# Side-chain changes in a minibinder against a DUF937 domain-containing protein

A phenylalanine next to the N terminus of the target, a DUF937 domain-containing protein, offered a hydrophobic landmark in a largely helical site rich in charged and polar residues. The starting design, a minibinder of 63 residues, was modelled as three helices, with the second lying against this ring.

Target sequence: MFEKLFMLVKNNAGTAVIDNPAIPVKYHEAVINEASSSIIEVLKNQLETGKVKDLIKFFQFSGIYNNSLVTSIINKFANKLNNFYGIEPASAMLAANSLITPVMEELVKESKDAKNTDFGLSNFISKLSGNRTDMSGLVNQMMVA

Starting binder sequence: MSAILRHFLRHAKNLSPEEIAEYADFFKKRFRHHLGRRDLRIVDRIAAVARRARRDDDSDDDQ

In silico complex, binder last:
């Protein structure tokens, strides 16, 4: 799951990240991984909050342009770019829009072509349905300011 | 602490134990050359705790 989503994002990151002067070269790989992480986190939140029906609709009906799922991913990723990588808010939002939109379109396309493989909708839901563990304390200890 | 380790820690807070173990394996494979020894030990510690927290019998698939 993680490897394939990272590569999907990386394959779409040329203009939005690699050729983007607002994103320092030293951060390119980390930013690509941040985008894939933002997608996973938003999808898991949909499952955890009982919005499985909205998730299914997104994968079944490509072409819903103001989809709240995609907007949530864009906003989460843009906020991470600003808060953790120091990228100016307008530049972060432009990069997020340029990257997340085509990635999500391709993810939907892959889910239809890969019905019996990694990006199939049932496989995706199964892999993301695990409840968070109570590891937040340990992780917080290791996030030294 | 490196920006990429900070990313690992932030993301892991959102994952199940099974997902953390899988993510740690992916993360090390992908970012190994950007991690110092301390950072790698932190990732390994998180992964070990996650594997113990899974409800599967411990299979000792790593040490």
């Amino acid at each position: 799951m993680f490897e394939k989503l990272f590569m999907l994002v990386k394959n779409n990151a040329g203009t939005a990240v690699i050729d983007n002067p607002a994103i320092p070269v030293k951060y390119h790989e980390a930013v690509i991984n941040e985008a894939s992480s933002s997608i996973i986190e938003v999808l898991k939140n949909q499952l955890e909050t009982g919005k499985v029906k909205d998730l299914i609709k997104f994968f079944q009906f490509s072409g819903i342009y103001n989809n709240s799922l995609v907007t949530s991913i864009i906003n989460k990723f843009a906020n991470k770019l600003n808060n953790f990588y120091g990228i100016e808010p307008a530049s972060a939002m432009l990069a997020a829009n340029s990257l997340i939109t085509p990635v999500m379109e391709e993810l939907v396309k892959e889910s239809k072509d890969a019905k019996n493989t990694d990006f199939g909708l049932s496989n995706f839901i199964s892999k993301l349905s695990g409840n968070r563990t109570d590891m937040s304390g340990l992780v917080n200890q290791m996030m030294v300011a | 602490m490196s920006a990429i380790l900070r990313h690992f820690l932030r993301h892991a807070k959102n994952l199940s134990p099974e997902e953390i173990a899988e993510y740690a394996d992916f993360f090390k494979k992908r970012f190994r050359h950007h991690l110092g020894r301390r950072d790698l030990r932190i990732v390994d510690r998180i992964a070990a705790v996650a594997r113990r927290a899974r409800r599967d019998d411990d299979s000792d698939d790593d040490q």

All structures and outcomes described here were computed from models of the interface, and none was measured. Each mutant was built from and compared with the parent sequence, meaning the leading design at that point.

## The first helix and the polar patch around target N33

The H7->Q mutation replaced a histidine in the binder's first helix that lay against target N33 and E34 and hydrogen-bonded to them and to S37. Predicted affinity rose, and the mutant became the parent sequence. The glutamine gave up the bond to S37, kept those to N33 and E34, and added bonds to target Y85 and the backbone of A30. Its flexible amide, which can both donate and accept hydrogen bonds, probably matched this patch better than a rigid ring. Elsewhere, binder I20 met target M135, and binder R30 formed a salt bridge with target E3.

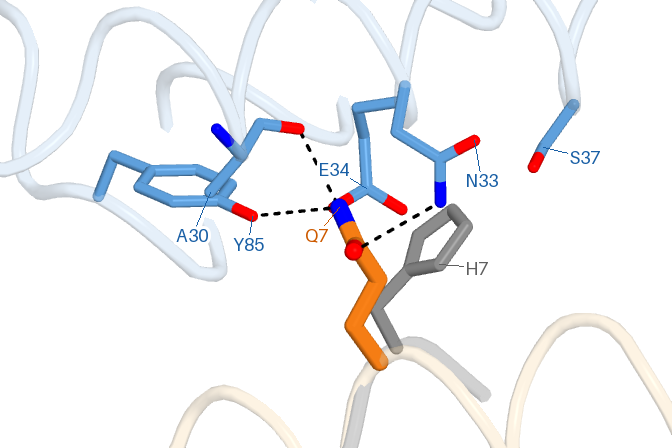
H7->Q beside target A30, N33, E34, S37 and Y85, with the old side chain in gray, the new one in orange and target residues in blue. Dashes in these pictures mark polar contacts in a single prediction; some don't hold up in repeat predictions, and the text doesn't count them.

## The second helix, nearby loops and the binder's N-terminal end

The next mutant combined S16->E with R30->D. Binder S16, in the loop before the second helix, rested on target G130, while R30, within that helix, formed salt bridges with target E3 and E29, leaned on F6 and sat near the like-charged K10. Predicted binding was much weaker, and both mutations were discarded. No reliable placement of the binder emerged. An aspartate facing the target's glutamates would plausibly turn attraction into repulsion, although its effect could not be separated from that of S16->E.

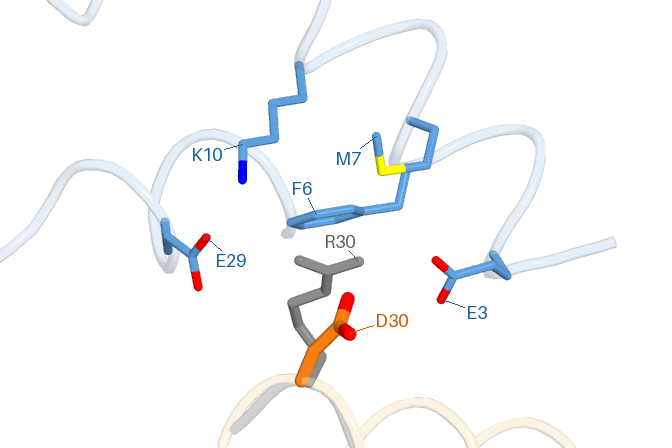
R30->D, superimposed on the parent's pose, with target E3, F6, M7, K10 and E29.

A3->M and E19->Q were also made together. Binder A3, early in the first helix, had no consistent partner, and E19, in the second, formed a salt bridge with target K44. This mutant outperformed the parent sequence in silico, and both mutations were carried forward. The methionine reached target Y27 and Y85. The glutamine hydrogen-bonded to target K44 and the backbone of K127 and L128, and lay against G130. The binder also shifted, so that its M1, L9 and L15 lost contact with target M143, V139 and K44, respectively. Methionine suits aromatic surfaces, and an amide can donate hydrogen bonds to backbone carbonyls where a carboxylate cannot, so either mutation or both may have contributed.

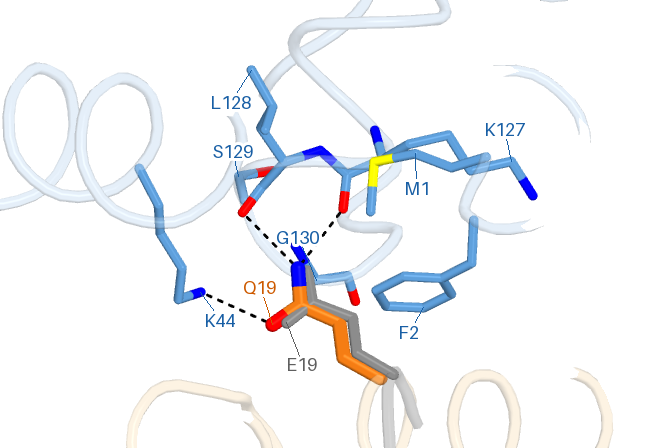
E19->Q with target M1, F2, K44 and the stretch from K127 to G130.

G36->S altered a glycine in the loop after the binder's second helix that made no lasting contact with the target. Predicted affinity was essentially unchanged, so the parent sequence was retained. The serine found no partner either, consistent with a position outside the interface.

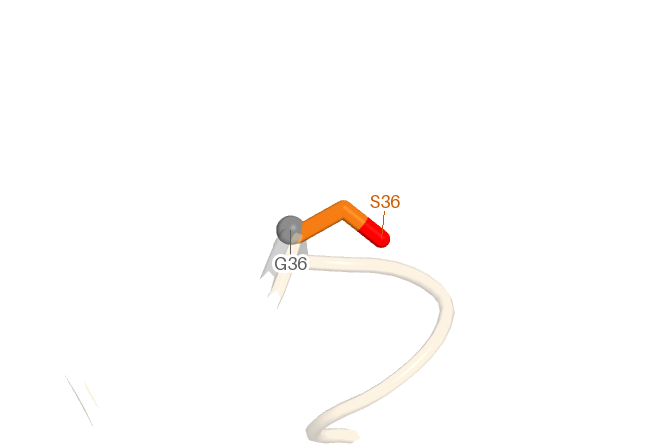
G36->S, with no target residue near enough to be drawn.

M3->F was paired with K29->R. Binder M3 lay against target Y27 and Y85, whereas K29, in the second helix, only grazed target E3. The pair was expected to hurt binding severely and was dropped. The complex could not be modelled with confidence. A rigid phenyl ring may have fitted the tyrosines less readily than flexible methionine, but the arginine could also have been responsible.

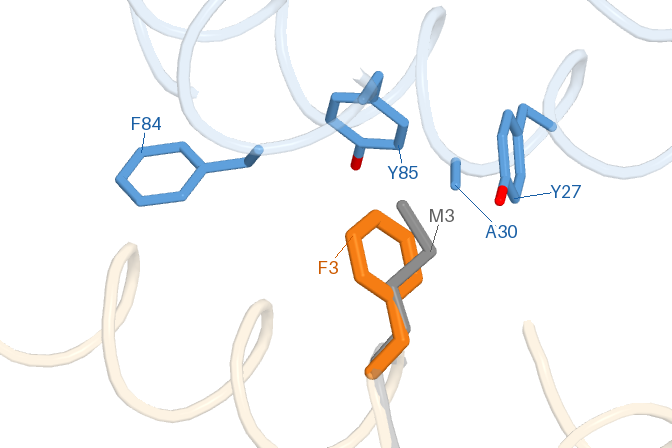
M3->F, overlaid on the parent's pose, with target Y27, A30, F84 and Y85.

## The surface around target F2

Y23->I exchanged a tyrosine in the binder's second helix that pressed against target F2 and hydrogen-bonded to N33. Predicted affinity fell sharply, and the tyrosine stayed. With no dependable model of the bound mutant, the reason could only be inferred: isoleucine is hydrophobic, but lacks the ring, reach and hydroxyl that let tyrosine span an aromatic partner and a polar one.

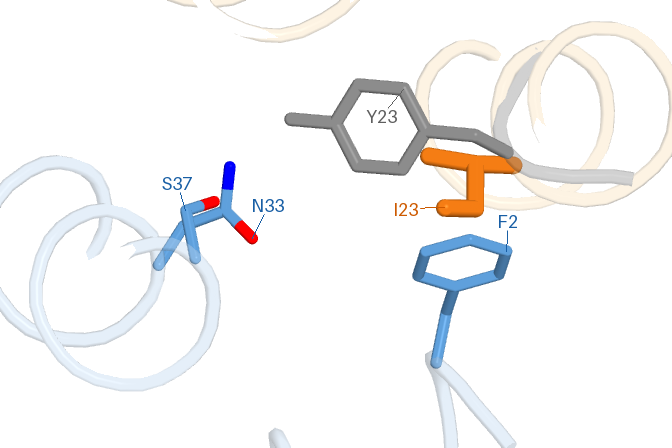
Y23->I, placed on the parent's pose, with target F2, N33 and S37.

Q19->I replaced the binder glutamine that touched target G130 and hydrogen-bonded to K44 and the backbone of K127 and L128. The mutant underperformed by a wide margin in silico and was set aside. Its position on the target was uncertain. An isoleucine side chain cannot form hydrogen bonds, so it would probably have left these polar groups unsatisfied, whereas even the original glutamate had paired with K44.

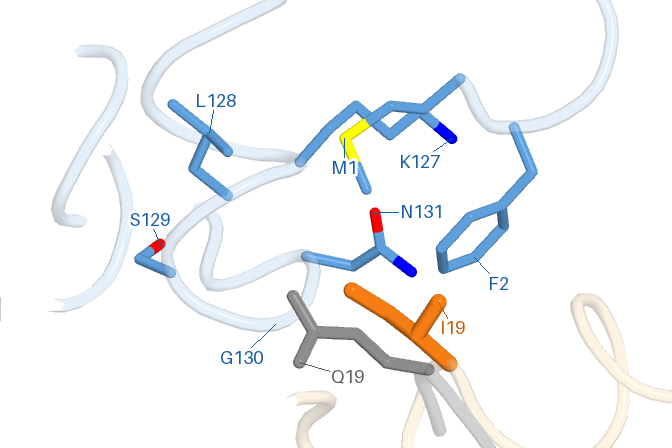
Q19->I, superimposed on the parent's pose, with target M1, F2 and K127 through N131.

In F26->L, the residue changed was a phenylalanine of the binder's second helix that nestled against target F2, E3 and F6. Binding was predicted to be far weaker, and the parent sequence stood. No trustworthy arrangement of the chains was obtained. Hydrophobicity alone seemed insufficient here, perhaps because leucine lacks the broad, flat face that suits the target's aromatic rings.

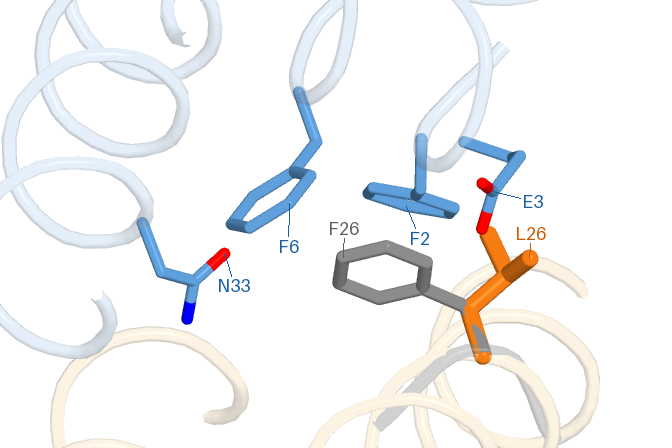
F26->L, overlaid on the parent's pose, with target F2, E3, F6 and N33.

## The first helix beside target F84 and Y85

M3->P substituted the binder methionine that contacted target Y27 and Y85. A large fall in predicted affinity followed, and methionine was kept. The proline made no persistent contact with the target, and a new hydrogen bond from binder E22 to the backbone of target M1 did not compensate. The original alanine had also lacked a partner, so proline may have carried a further cost by constraining the backbone at the start of the helix.

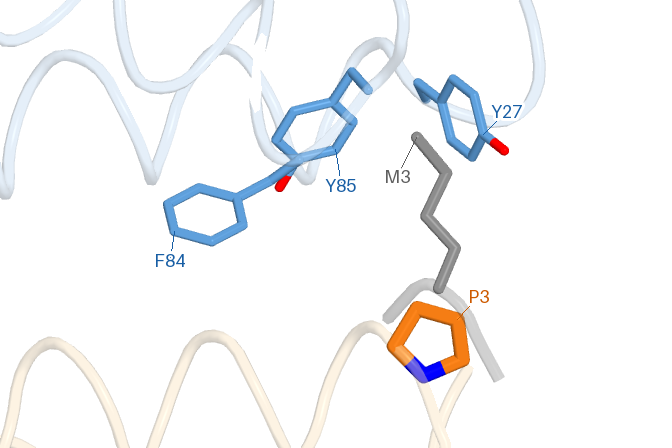
M3->P with target Y27, F84 and Y85.

R10->Y changed an arginine in the binder's first helix that formed a salt bridge with target E34 and lay along F84. This mutation was expected to hurt greatly and was not adopted. The tyrosine still touched target F84 and also met K80, but the salt bridge was gone. Binder N14 lost its hold on target E41, while binder E22 gained a hydrogen bond to the backbone of target M1. Contact through a ring apparently could not replace the charge pairing.

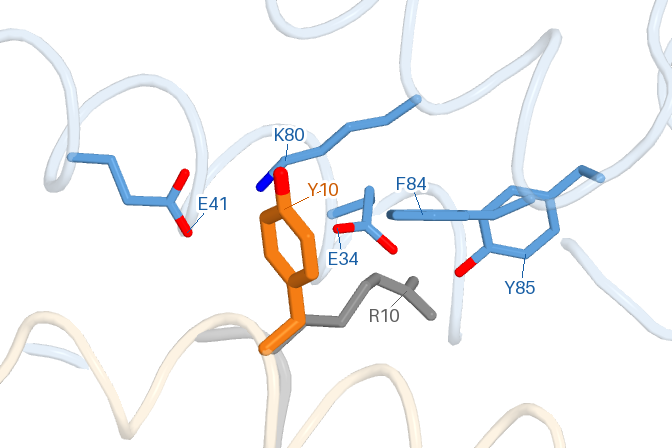
R10->Y with target E34, E41, K80, F84 and Y85.

R10->K put lysine in place of the same arginine, the partner of target E34 and F84. Predicted binding weakened drastically, leaving the parent sequence in place. The modelling gave no credible complex. Since lysine preserves the positive charge, the position seemed to depend on arginine's longer reach or its flat guanidinium group, which can hydrogen-bond to a carboxylate while lying on a ring.

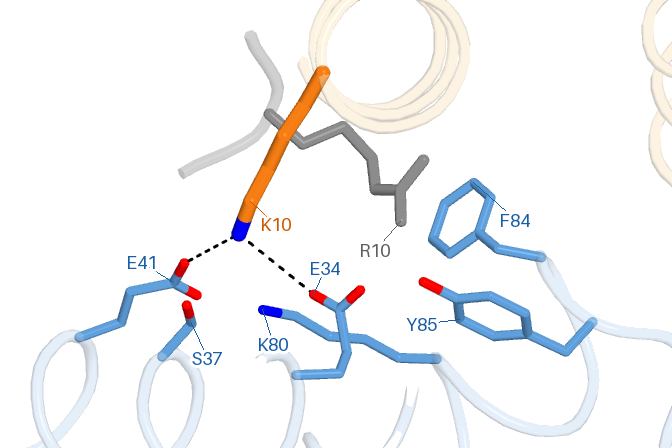
R10->K with target E34, S37, E41, K80, F84 and Y85.

## The aromatic patch and the approach to the second helix

F26->K introduced lysine where the binder's phenylalanine sat against target F2, E3 and F6. The mutant heavily underperformed in silico and was rejected. No bound geometry could be assigned reliably. Lysine could in principle pair with target E3, but this result and that for leucine both suggested a need for the aromatic ring.

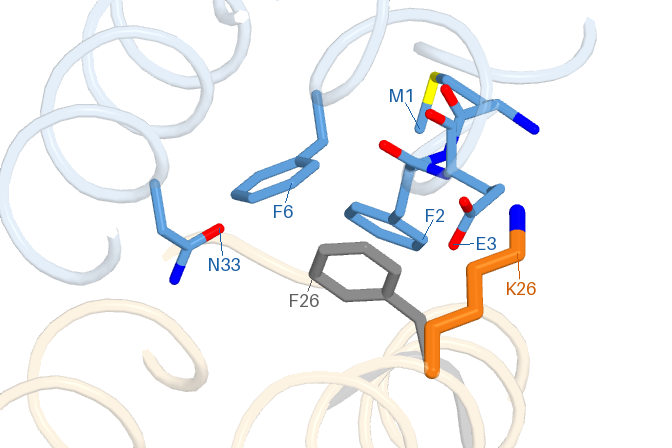
F26->K, placed on the parent's pose, with target M1, F2, E3, F6 and N33.

Another mutant joined R10->K to S16->F. Binder R10 engaged target E34 and F84, and the loop residue S16 by now only brushed target K44 and G130. Predicted affinity dropped steeply, and neither mutation was kept. The binder's placement was again unresolved. Because R10->K had caused a large predicted loss alone, the result showed only that the phenylalanine did not rescue it.

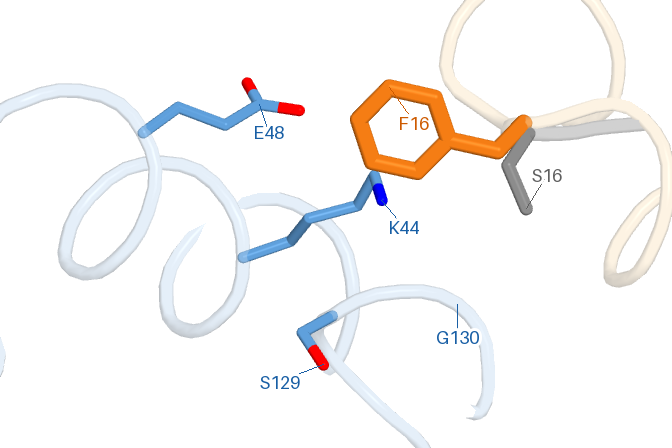
S16->F, superimposed on the parent's pose, with target K44, E48, S129 and G130.

## The ends of the first helix and the outlying loops

I4->A shortened an isoleucine in the binder's first helix that made only glancing contact with target A30. Predicted binding was stronger, and this mutant became the parent sequence. The alanine had no stable contact of its own, while binder F31 traded contact with target A30 for contact with F6. Removing bulk may have let the helices settle differently, but the contacts did not clearly explain the gain.

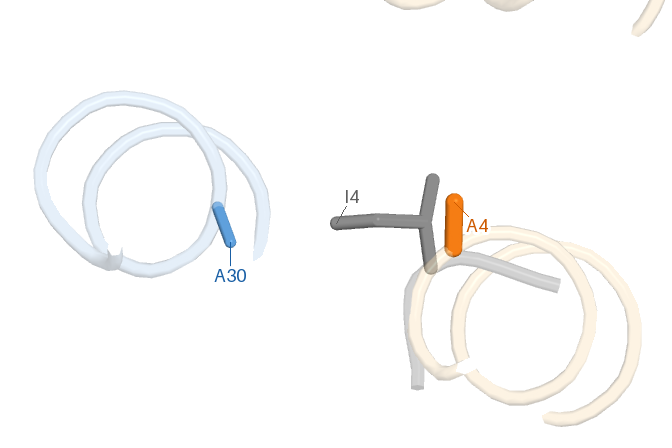
I4->A beside target A30.

D60->R reversed a charge in the binder's acidic C-terminal tail, at a residue with no regular partner on the target. The mutation was expected neither to help nor to hurt, and it was not carried forward. The arginine likewise stayed unengaged, which probably explained the indifference to charge.

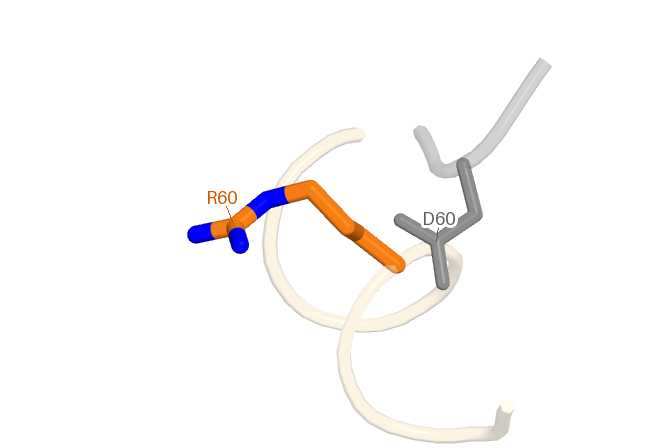
D60->R, with no target residue within drawing distance.

N14->T was combined with G36->S. Binder N14, at the end of the first helix, touched and hydrogen-bonded to target E41, while the loop residue G36 had no settled contact. Computed affinity fell markedly, and the parent sequence was retained. Residue 14 now bonded through its backbone to target K44 and no longer engaged E41, and the serine remained free. Binder Q7 lost its close packing with target E34, binder R30 its salt bridge to target E3, and binder F31 its contact with target F6. As G36->S had been neutral in an earlier parent, the likely cause was the threonine, whose short, branched side chain may not have reached E41.

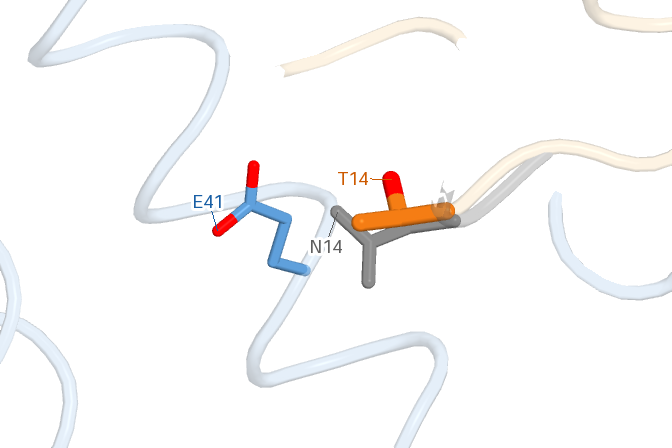
N14->T beside target E41.

## The interface as a whole

The best design overall was the one produced by I4->A, which also carried A3->M, H7->Q and E19->Q. Its interface was modelled with confidence, and its predicted binding was far stronger than that of the starting design.

Final binder sequence: MSMALRQFLRHAKNLSPEQIAEYADFFKKRFRHHLGRRDLRIVDRIAAVARRARRDDDSDDDQ

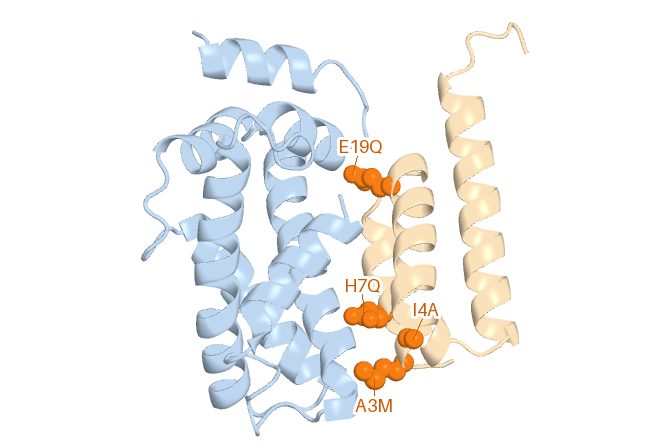
The final complex, with the target in pale blue, the binder in pale orange and the side chains that differ from the start as orange spheres.

The predictions favored an interface carried mainly by the binder's first two helices. Along the first, they favored glutamine at position 7 for hydrogen bonds with target A30, N33, E34 and Y85, arginine at 10 for target E34 and F84, and probably asparagine at 14 for target E41. Methionine at 3 suited target Y27 and Y85, and a small residue was preferred at 4. Binder H11 also engaged target S37, I40 and E41, although it was never varied.

Along the second helix, the models favored tyrosine at 23 between target F2 and N33, and phenylalanine at 26 against target F2 and F6. Position 19 called for a hydrogen-bonding side chain, with glutamine reaching both target K44 and the backbone of K127 and L128. Arginine at 30 complemented target E3, though it was never changed alone.

The predictions argued against replacing these aromatic rings with aliphatic or charged side chains, against proline at 3 or isoleucine at 19, and against treating lysine or tyrosine as a substitute for arginine at 10. More tentatively, they disfavored threonine at 14, phenylalanine at 3 and an acidic residue at 30. The mutations tried at loop positions 36 and 60, away from the target, made little predicted difference.